Interviewer: What chemical problem does this site pose?

Designer: The target, a bacterial HD domain-containing protein, presents a loop rich in charged residues, flanked by helices. A binder has to satisfy those charges and the exposed backbone while displacing water. All structures and binding effects here are predictions, not measurements.

Interviewer: The target sequence is MERVQRILNHPQFKKYMELNSQAEKDREFCRHDIQHSLDVARVAYIIALENKYDLDKEIIYITALLHDIAKWKQYSQKVDHAAEGSVLASEILVDLNLNKGDTEMILDAIAKHRKKEGHSTSLSKVLYAGDKSCRQCVSCTMIEECNWFINGSTPVLNY

The starting nanobody is QVQLQESGGGLVQAGGSLRLSCAASGGTISDYAMGWFRQAPGKEREFVAASSRSGRTTYYADSVRGRFTISRDNAKNTVYLEMNSLKPEDTAVYYCAAVRPRGAPLDDPESFNFWGQGTQVTVSS

Predicted complex (target, then binder):
Amino acid sequence: MERVQRILNHPQFKKYMELNSQAEKDREFCRHDIQHSLDVARVAYIIALENKYDLDKEIIYITALLHDIAKWKQYSQKVDHAAEGSVLASEILVDLNLNKGDTEMILDAIAKHRKKEGHSTSLSKVLYAGDKSCRQCVSCTMIEECNWFINGSTPVLNY
Amino acid sequence: QVQLQESGGGLVQAGGSLRLSCAASGGTISDYAMGWFRQAPGKEREFVAASSRSGRTTYYADSVRGRFTISRDNAKNTVYLEMNSLKPEDTAVYYCAAVRPRGAPLDDPESFNFWGQGTQVTVSS
């Protein structure tokens, strides 16, 4: 996956992920770091394979790596990181020599990854599902204080 | 508009091998995800194999996995289905299909917009 490696080495990607890290340095709950993005990529790819979608592994990994790069802006400027992430991702994607169809599909999936409905492409569906299903709640040290589990529900491993 | 023509069908004994070809014209196969489907008399058209447009991902029906191989030759603008260890239940008309919109579920015949005319494969016991 040559383009995935180019993203990992891209100066803007490194900058945005460092800004996320600094904005979340004191966060005790789930963080939006590189490990999260890779977990999303793996789960989204498993889902794509299960459904036999016409989606390349590289496209799924590109989309997952870029989906949270604007999270630092959401903390500092109260903007939606999905919509802003699509804008920032477009700046990185121009350096990857992707065709227009793939670029548009990637940007659409990033812009919609926080929405439960309205997914018009299989890429946006698997990114959303991967993002929701990749959390390591079964080993989380904050379960008793997490709003998702406060009412006594227990985490379930789906991927 | 891409047009698809299958060839290479015929009569073969059980355990034998056959290679189907799907020649494309009026379009370039690298712009399409490609599939093979088959239809036995009185049955619905069923999924056999599919290739993503890049050729990097392939899918197979459980009944053919390990025996059939889908491949592409972009220089010849042709998709192949290599069928080994053939069984009488593989007897069917085989169709090549193509879809241009990205991300389609490739095991669903309704995903595909372009179809060949089909080629008969008959496997005798």

Numbering runs sequentially along each chain. Round one changes the nanobody's Tyr59 to Asp and Leu106 to Lys. What do they touch, and where does the variant stand?

Designer: Tyr59, in CDR2, rests against the target's Leu49 and Lys52 and hydrogen-bonds to its Tyr53 backbone. Leu106, in CDR3, pairs backbones with that lysine and leans on target Asp54. The variant is predicted far behind the baseline, with no reliable placement. Either new charge could be responsible.

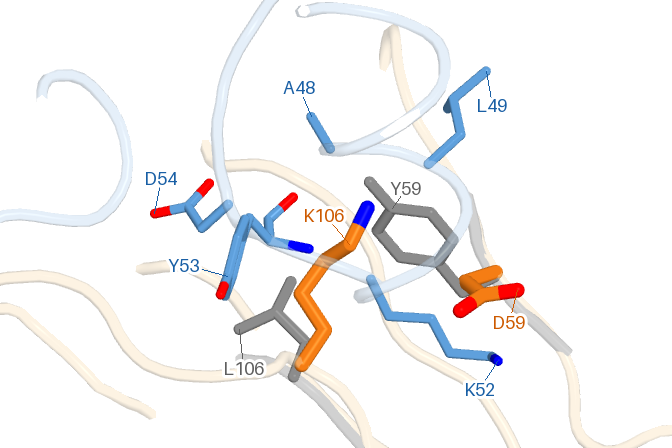
Tyr59 to Asp and Leu106 to Lys, overlaid on the baseline pose near target Leu49, Lys52, Tyr53 and Asp54, with old side chains gray, new ones orange and target residues blue. Here and below, any dashes link polar atoms that lie close in one sampled model; the discussion ignores those that don't recur across predictions.

Interviewer: Take Leu106 to Gly alone, at that contact with target Lys52 and Asp54. Does it gain or lose affinity?

Designer: It loses heavily in the prediction, and its position becomes uncertain. Glycine can still form the backbone bond, but probably gives up needed packing and loosens the loop.

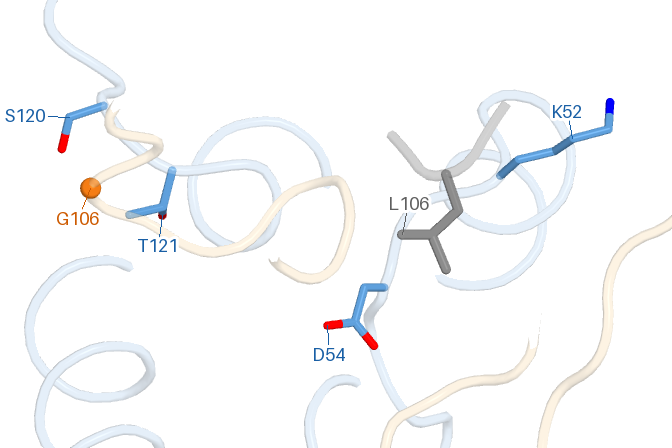
Leu106 to Gly, overlaid on the baseline pose near target Lys52 and Asp54.

Interviewer: And Leu106 to Ile, at the same contact: gain, loss or no change?

Designer: A large predicted loss, without a dependable pose. Isoleucine is equally hydrophobic but branches right beside the backbone, which may disturb the pairing with target Lys52.

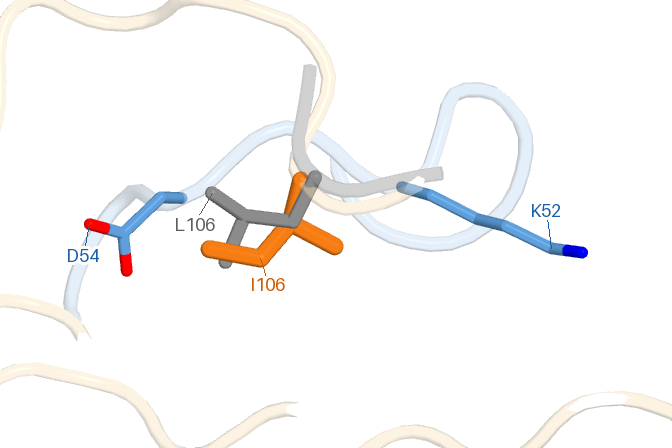
Leu106 to Ile, with target Lys52 and Asp54.

Interviewer: Where does Ser52 to Asp, in CDR2, stand?

Designer: The serine only grazes the target's Asp54 and Asp56. The variant is predicted far behind, with no settled binding mode. A carboxylate beside two others is probably repelled.

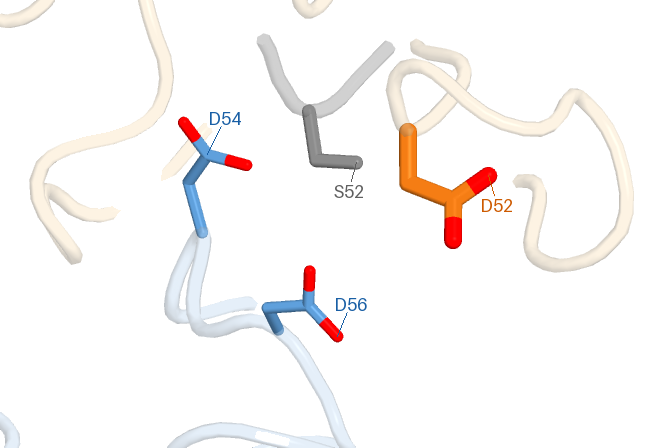
Ser52 to Asp, with target Asp54 and Asp56.

Interviewer: Does Tyr59 to Asp by itself gain or lose affinity?

Designer: It replaces the ring that meets the target's Leu49, Lys52 and Tyr53. Predicted affinity drops sharply, and no convincing pose emerges. So this mutation is damaging on its own: a possible attraction to the lysine apparently cannot replace the ring's packing and reach.

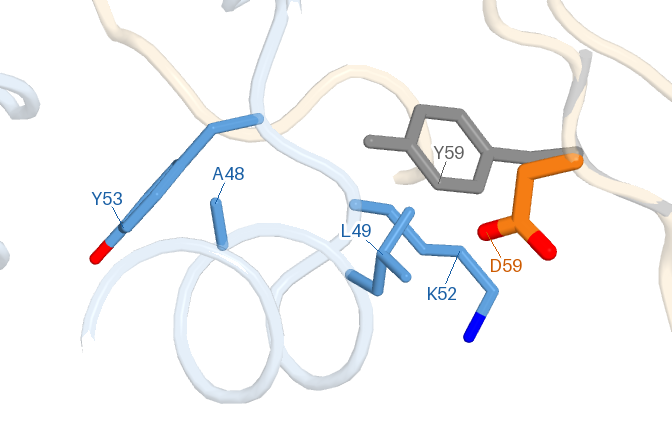
Tyr59 to Asp, overlaid on the baseline pose near target Leu49, Lys52 and Tyr53.

Interviewer: Pro101 to Leu with Leu106 to Met, both in CDR3: gain, loss or no change?

Designer: Pro101 brushes target Asp54, while Leu106 holds target Lys52 and Asp54. Essentially no change is predicted, so the baseline stays. Both replacements keep those contacts. Position 106 seems to accept a sizeable nonpolar side chain that is unbranched beside the backbone.

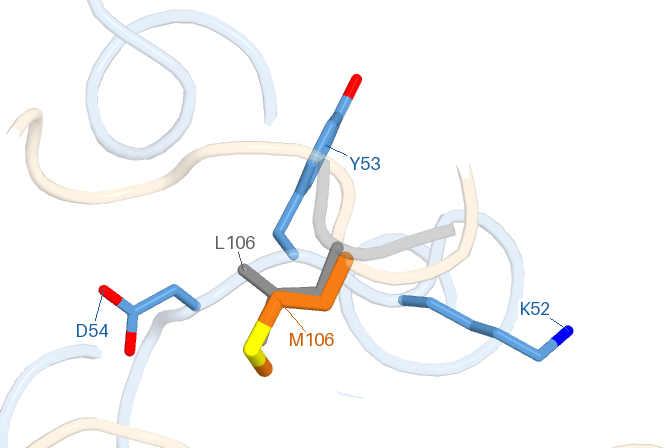
Leu106 to Met, with target Lys52, Tyr53 and Asp54.

Interviewer: Where does Ser52 to Tyr stand, given the serine's light contact with the two target aspartates?

Designer: Far behind in the prediction, with no trustworthy placement. The ring is probably too large for the space against the target loop.

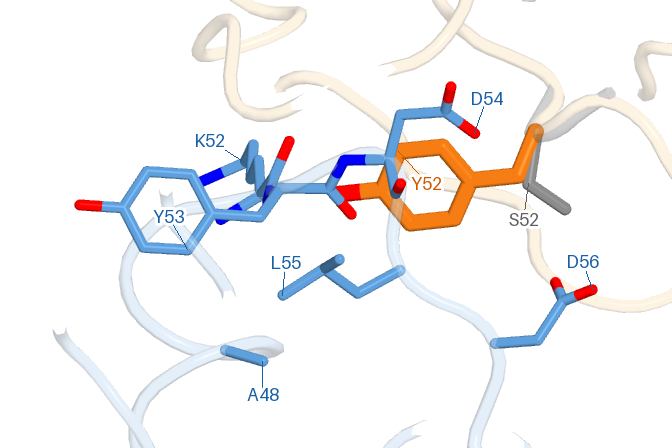
Ser52 to Tyr, overlaid on the baseline pose near target Asp54, Leu55 and Asp56.

Interviewer: Does Ser54 to His with Gly103 to His gain or lose affinity?

Designer: Ser54, in CDR2, hydrogen-bonds to target Asp56. Gly103, in CDR3, bonds through its backbone to target Asp54 and Ser122. The pair loses a great deal of predicted affinity and has no clear pose. Crowding at either small residue is plausible, but the two cannot be separated.

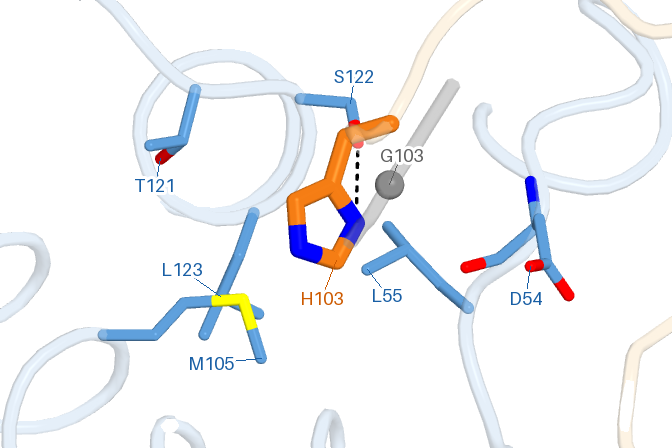
Gly103 to His, with target Asp54, Leu55, Met105 and Ser122.

Interviewer: Ser52 to Ile, again beside target Asp54 and Asp56: gain, loss or no change?

Designer: A predicted gain, making this the baseline. Isoleucine packs against both aspartates, probably filling space that serine leaves, without aspartate's charge or tyrosine's bulk. Nearby, the nanobody's Arg53 switches its salt bridge from target Asp54 to Asp102. Its Arg102 loses a salt bridge, and its Gly103 a backbone bond.

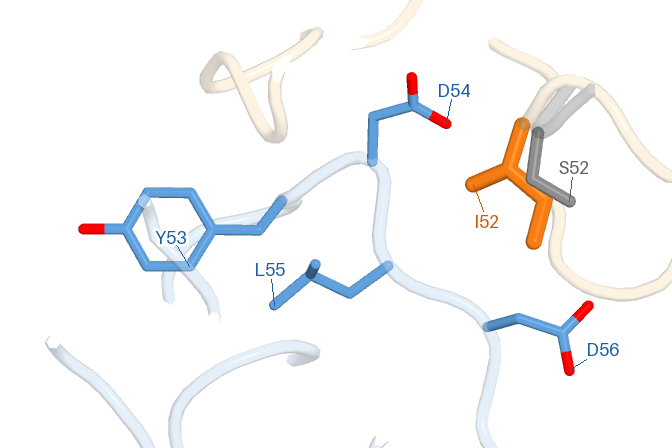
Ser52 to Ile, with target Asp54 and Asp56.

Interviewer: Where does Arg56 to His, in CDR2, stand against that baseline?

Designer: The arginine forms a salt bridge with the target's Asp56. The variant is predicted ahead and is carried forward. Histidine makes only glancing contact there, but the nanobody's Arg53 returns to target Asp54, and its Arg102 regains target Asp102 and Met105. Those contacts may outweigh the bridges given up.

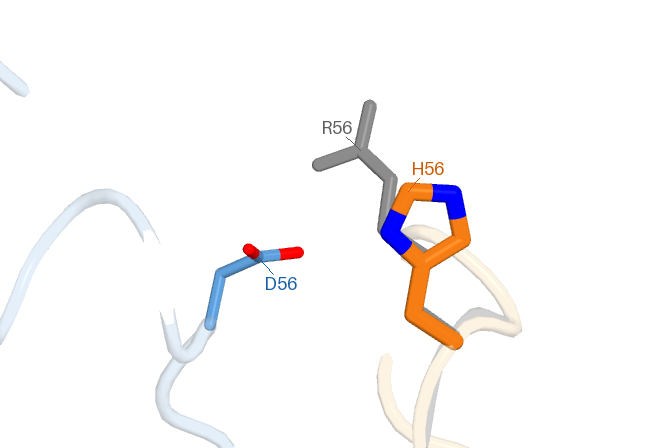
Arg56 to His, with target Asp56.

Interviewer: Does Tyr59 to Asp with Gly103 to Met gain or lose affinity?

Designer: Tyr59 covers the target's Leu49, Lys52 and Tyr53, and Gly103's backbone meets its Asp54 and Ser122. Predicted affinity falls steeply, and the pose is unresolved. Asp59 is already damaging alone, so this says little about the methionine.

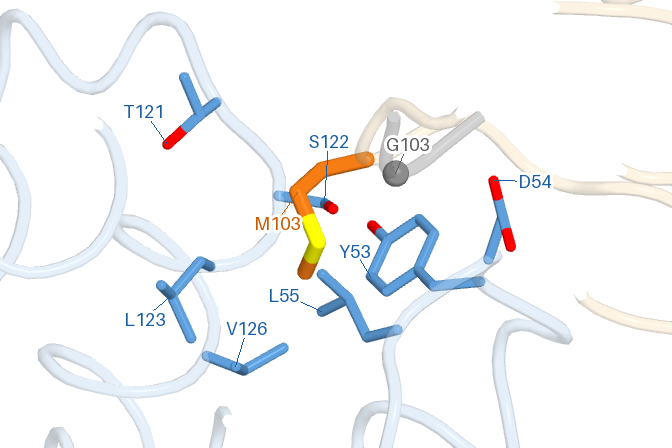
Gly103 to Met, overlaid on the baseline pose near target Asp54, Leu55 and Ser122.

Interviewer: Ala33 to Val, in CDR1: gain, loss or no change?

Designer: The alanine sits against target Asp54. A loss is predicted. Valine keeps that contact, but the nanobody's Ile52 and Arg53 lose their hold on the aspartate. New backbone bonds to it from Arg102 and Gly103 apparently do not compensate. The extra bulk probably displaces its neighbours.

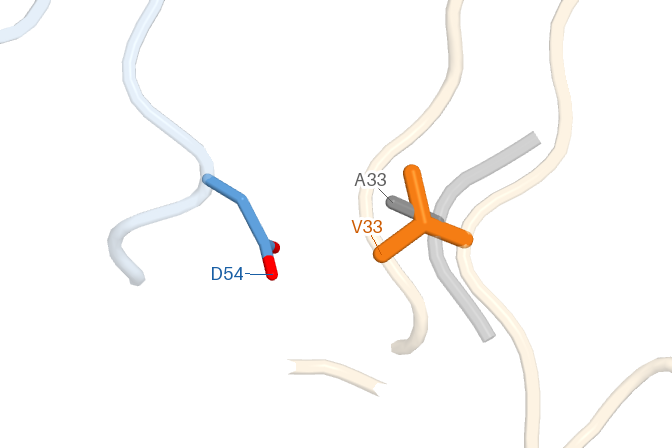
Ala33 to Val, with target Asp54.

Interviewer: Where does Ile52 to Ser with Arg102 to Ser stand?

Designer: Ile52 packs against target Asp54 and Asp56, while Arg102, in CDR3, bridges to target Asp102 and lies against Met105. The variant is predicted far behind. Ser52 hydrogen-bonds to target Asp56, but Ser102 only skims Asp54, and the nanobody's Arg53 loses its salt bridge. Lost packing and lost charge pairing may both contribute.

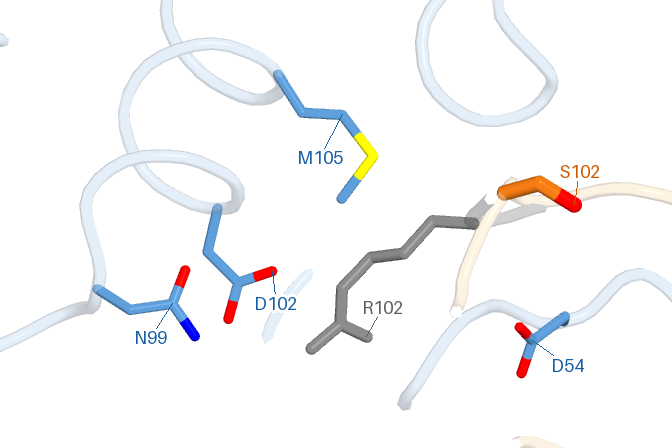
Arg102 to Ser, with target Asp54, Asp102 and Met105.

Interviewer: Does Pro101 to Lys with Ala104 to Met, both in CDR3, gain or lose affinity?

Designer: Pro101 lightly contacts target Asp54, and Ala104 pairs backbones with it. The variant gains predicted affinity and becomes the baseline. Both positions keep the same contacts, so these do not explain the gain. Elsewhere, the nanobody's His56 now hydrogen-bonds to target Asp56, and its Tyr59 packs against target Tyr53. The effect may be indirect, and neither mutation can be credited alone.

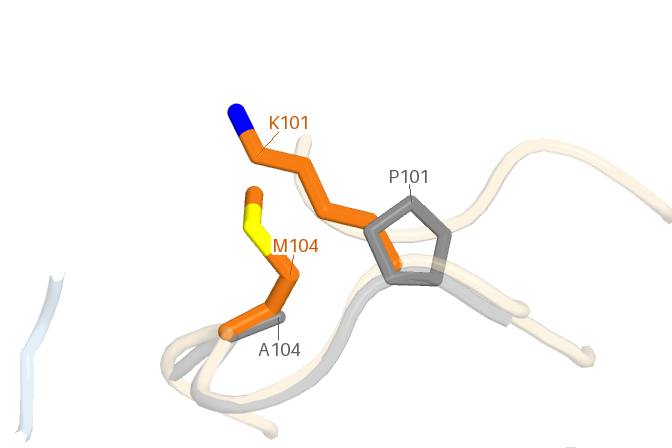
Pro101 to Lys and Ala104 to Met, with no target residue close enough to be drawn.

Interviewer: Ile52 to Val with Tyr59 to Val: gain, loss or no change?

Designer: Ile52 rests on target Asp54, and Tyr59 spans target Leu49, Lys52 and Tyr53. A large loss is predicted. Val52 keeps its contact, but Val59 reaches only the lysine, and the nanobody's His56 loses its hydrogen bond. The missing ring is the likelier cause, though the pair does not isolate it.

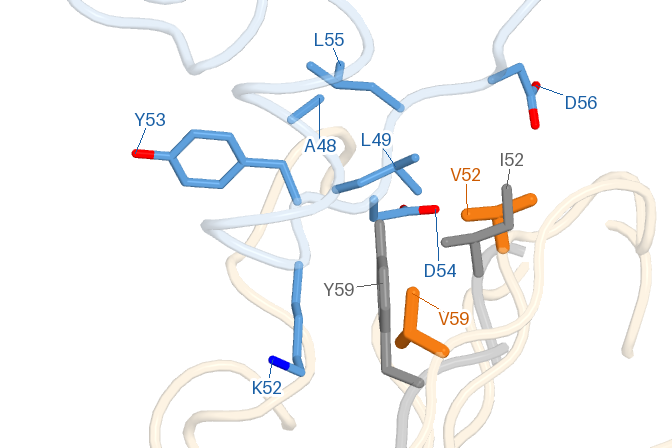
Ile52 to Val and Tyr59 to Val, with target Leu49, Lys52, Tyr53 and Asp54.

Interviewer: Which design is best overall?

Designer: The one carrying Ser52 to Ile, Arg56 to His, Pro101 to Lys and Ala104 to Met. It is predicted to bind far better than the start, with a confidently modelled interface.

Its sequence is QVQLQESGGGLVQAGGSLRLSCAASGGTISDYAMGWFRQAPGKEREFVAASIRSGHTTYYADSVRGRFTISRDNAKNTVYLEMNSLKPEDTAVYYCAAVRKRGMPLDDPESFNFWGQGTQVTVSS

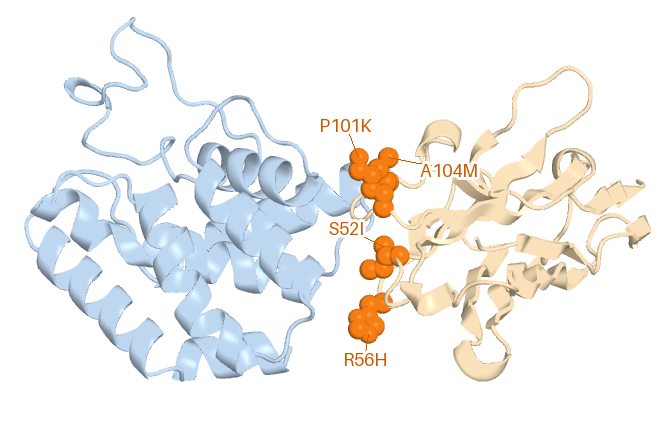
The final complex, with the target pale blue, the nanobody pale orange and side chains that differ from the start as orange spheres.

Interviewer: What does this target want from a binder?

Designer: The predictions favor a close fit around the target loop from Lys52 to Asp56. On the nanobody, Gly103, Met104 and Leu106 pair backbones with it, while Phe47, Pro105 and Asp107 add packing. They favor tyrosine at 59, leucine or possibly methionine at 106, a mid-sized nonpolar isoleucine at 52 and a small alanine at 33.

In the best model, Arg53 and Arg102 pair with the target's Asp54 and Asp102, while Ser54 and His56 hydrogen-bond to its Asp56. Histidine is preferred to arginine at nanobody position 56, so an extra positive charge is not automatically useful. Lys101 and Met104 are supported only as a pair.

The predictions argue against aspartate at 52 or 59, tyrosine at 52, valine at 33, and glycine or isoleucine at 106. Enlarging Ser54 or Gly103 also looks risky, though that evidence comes only from combined mutations.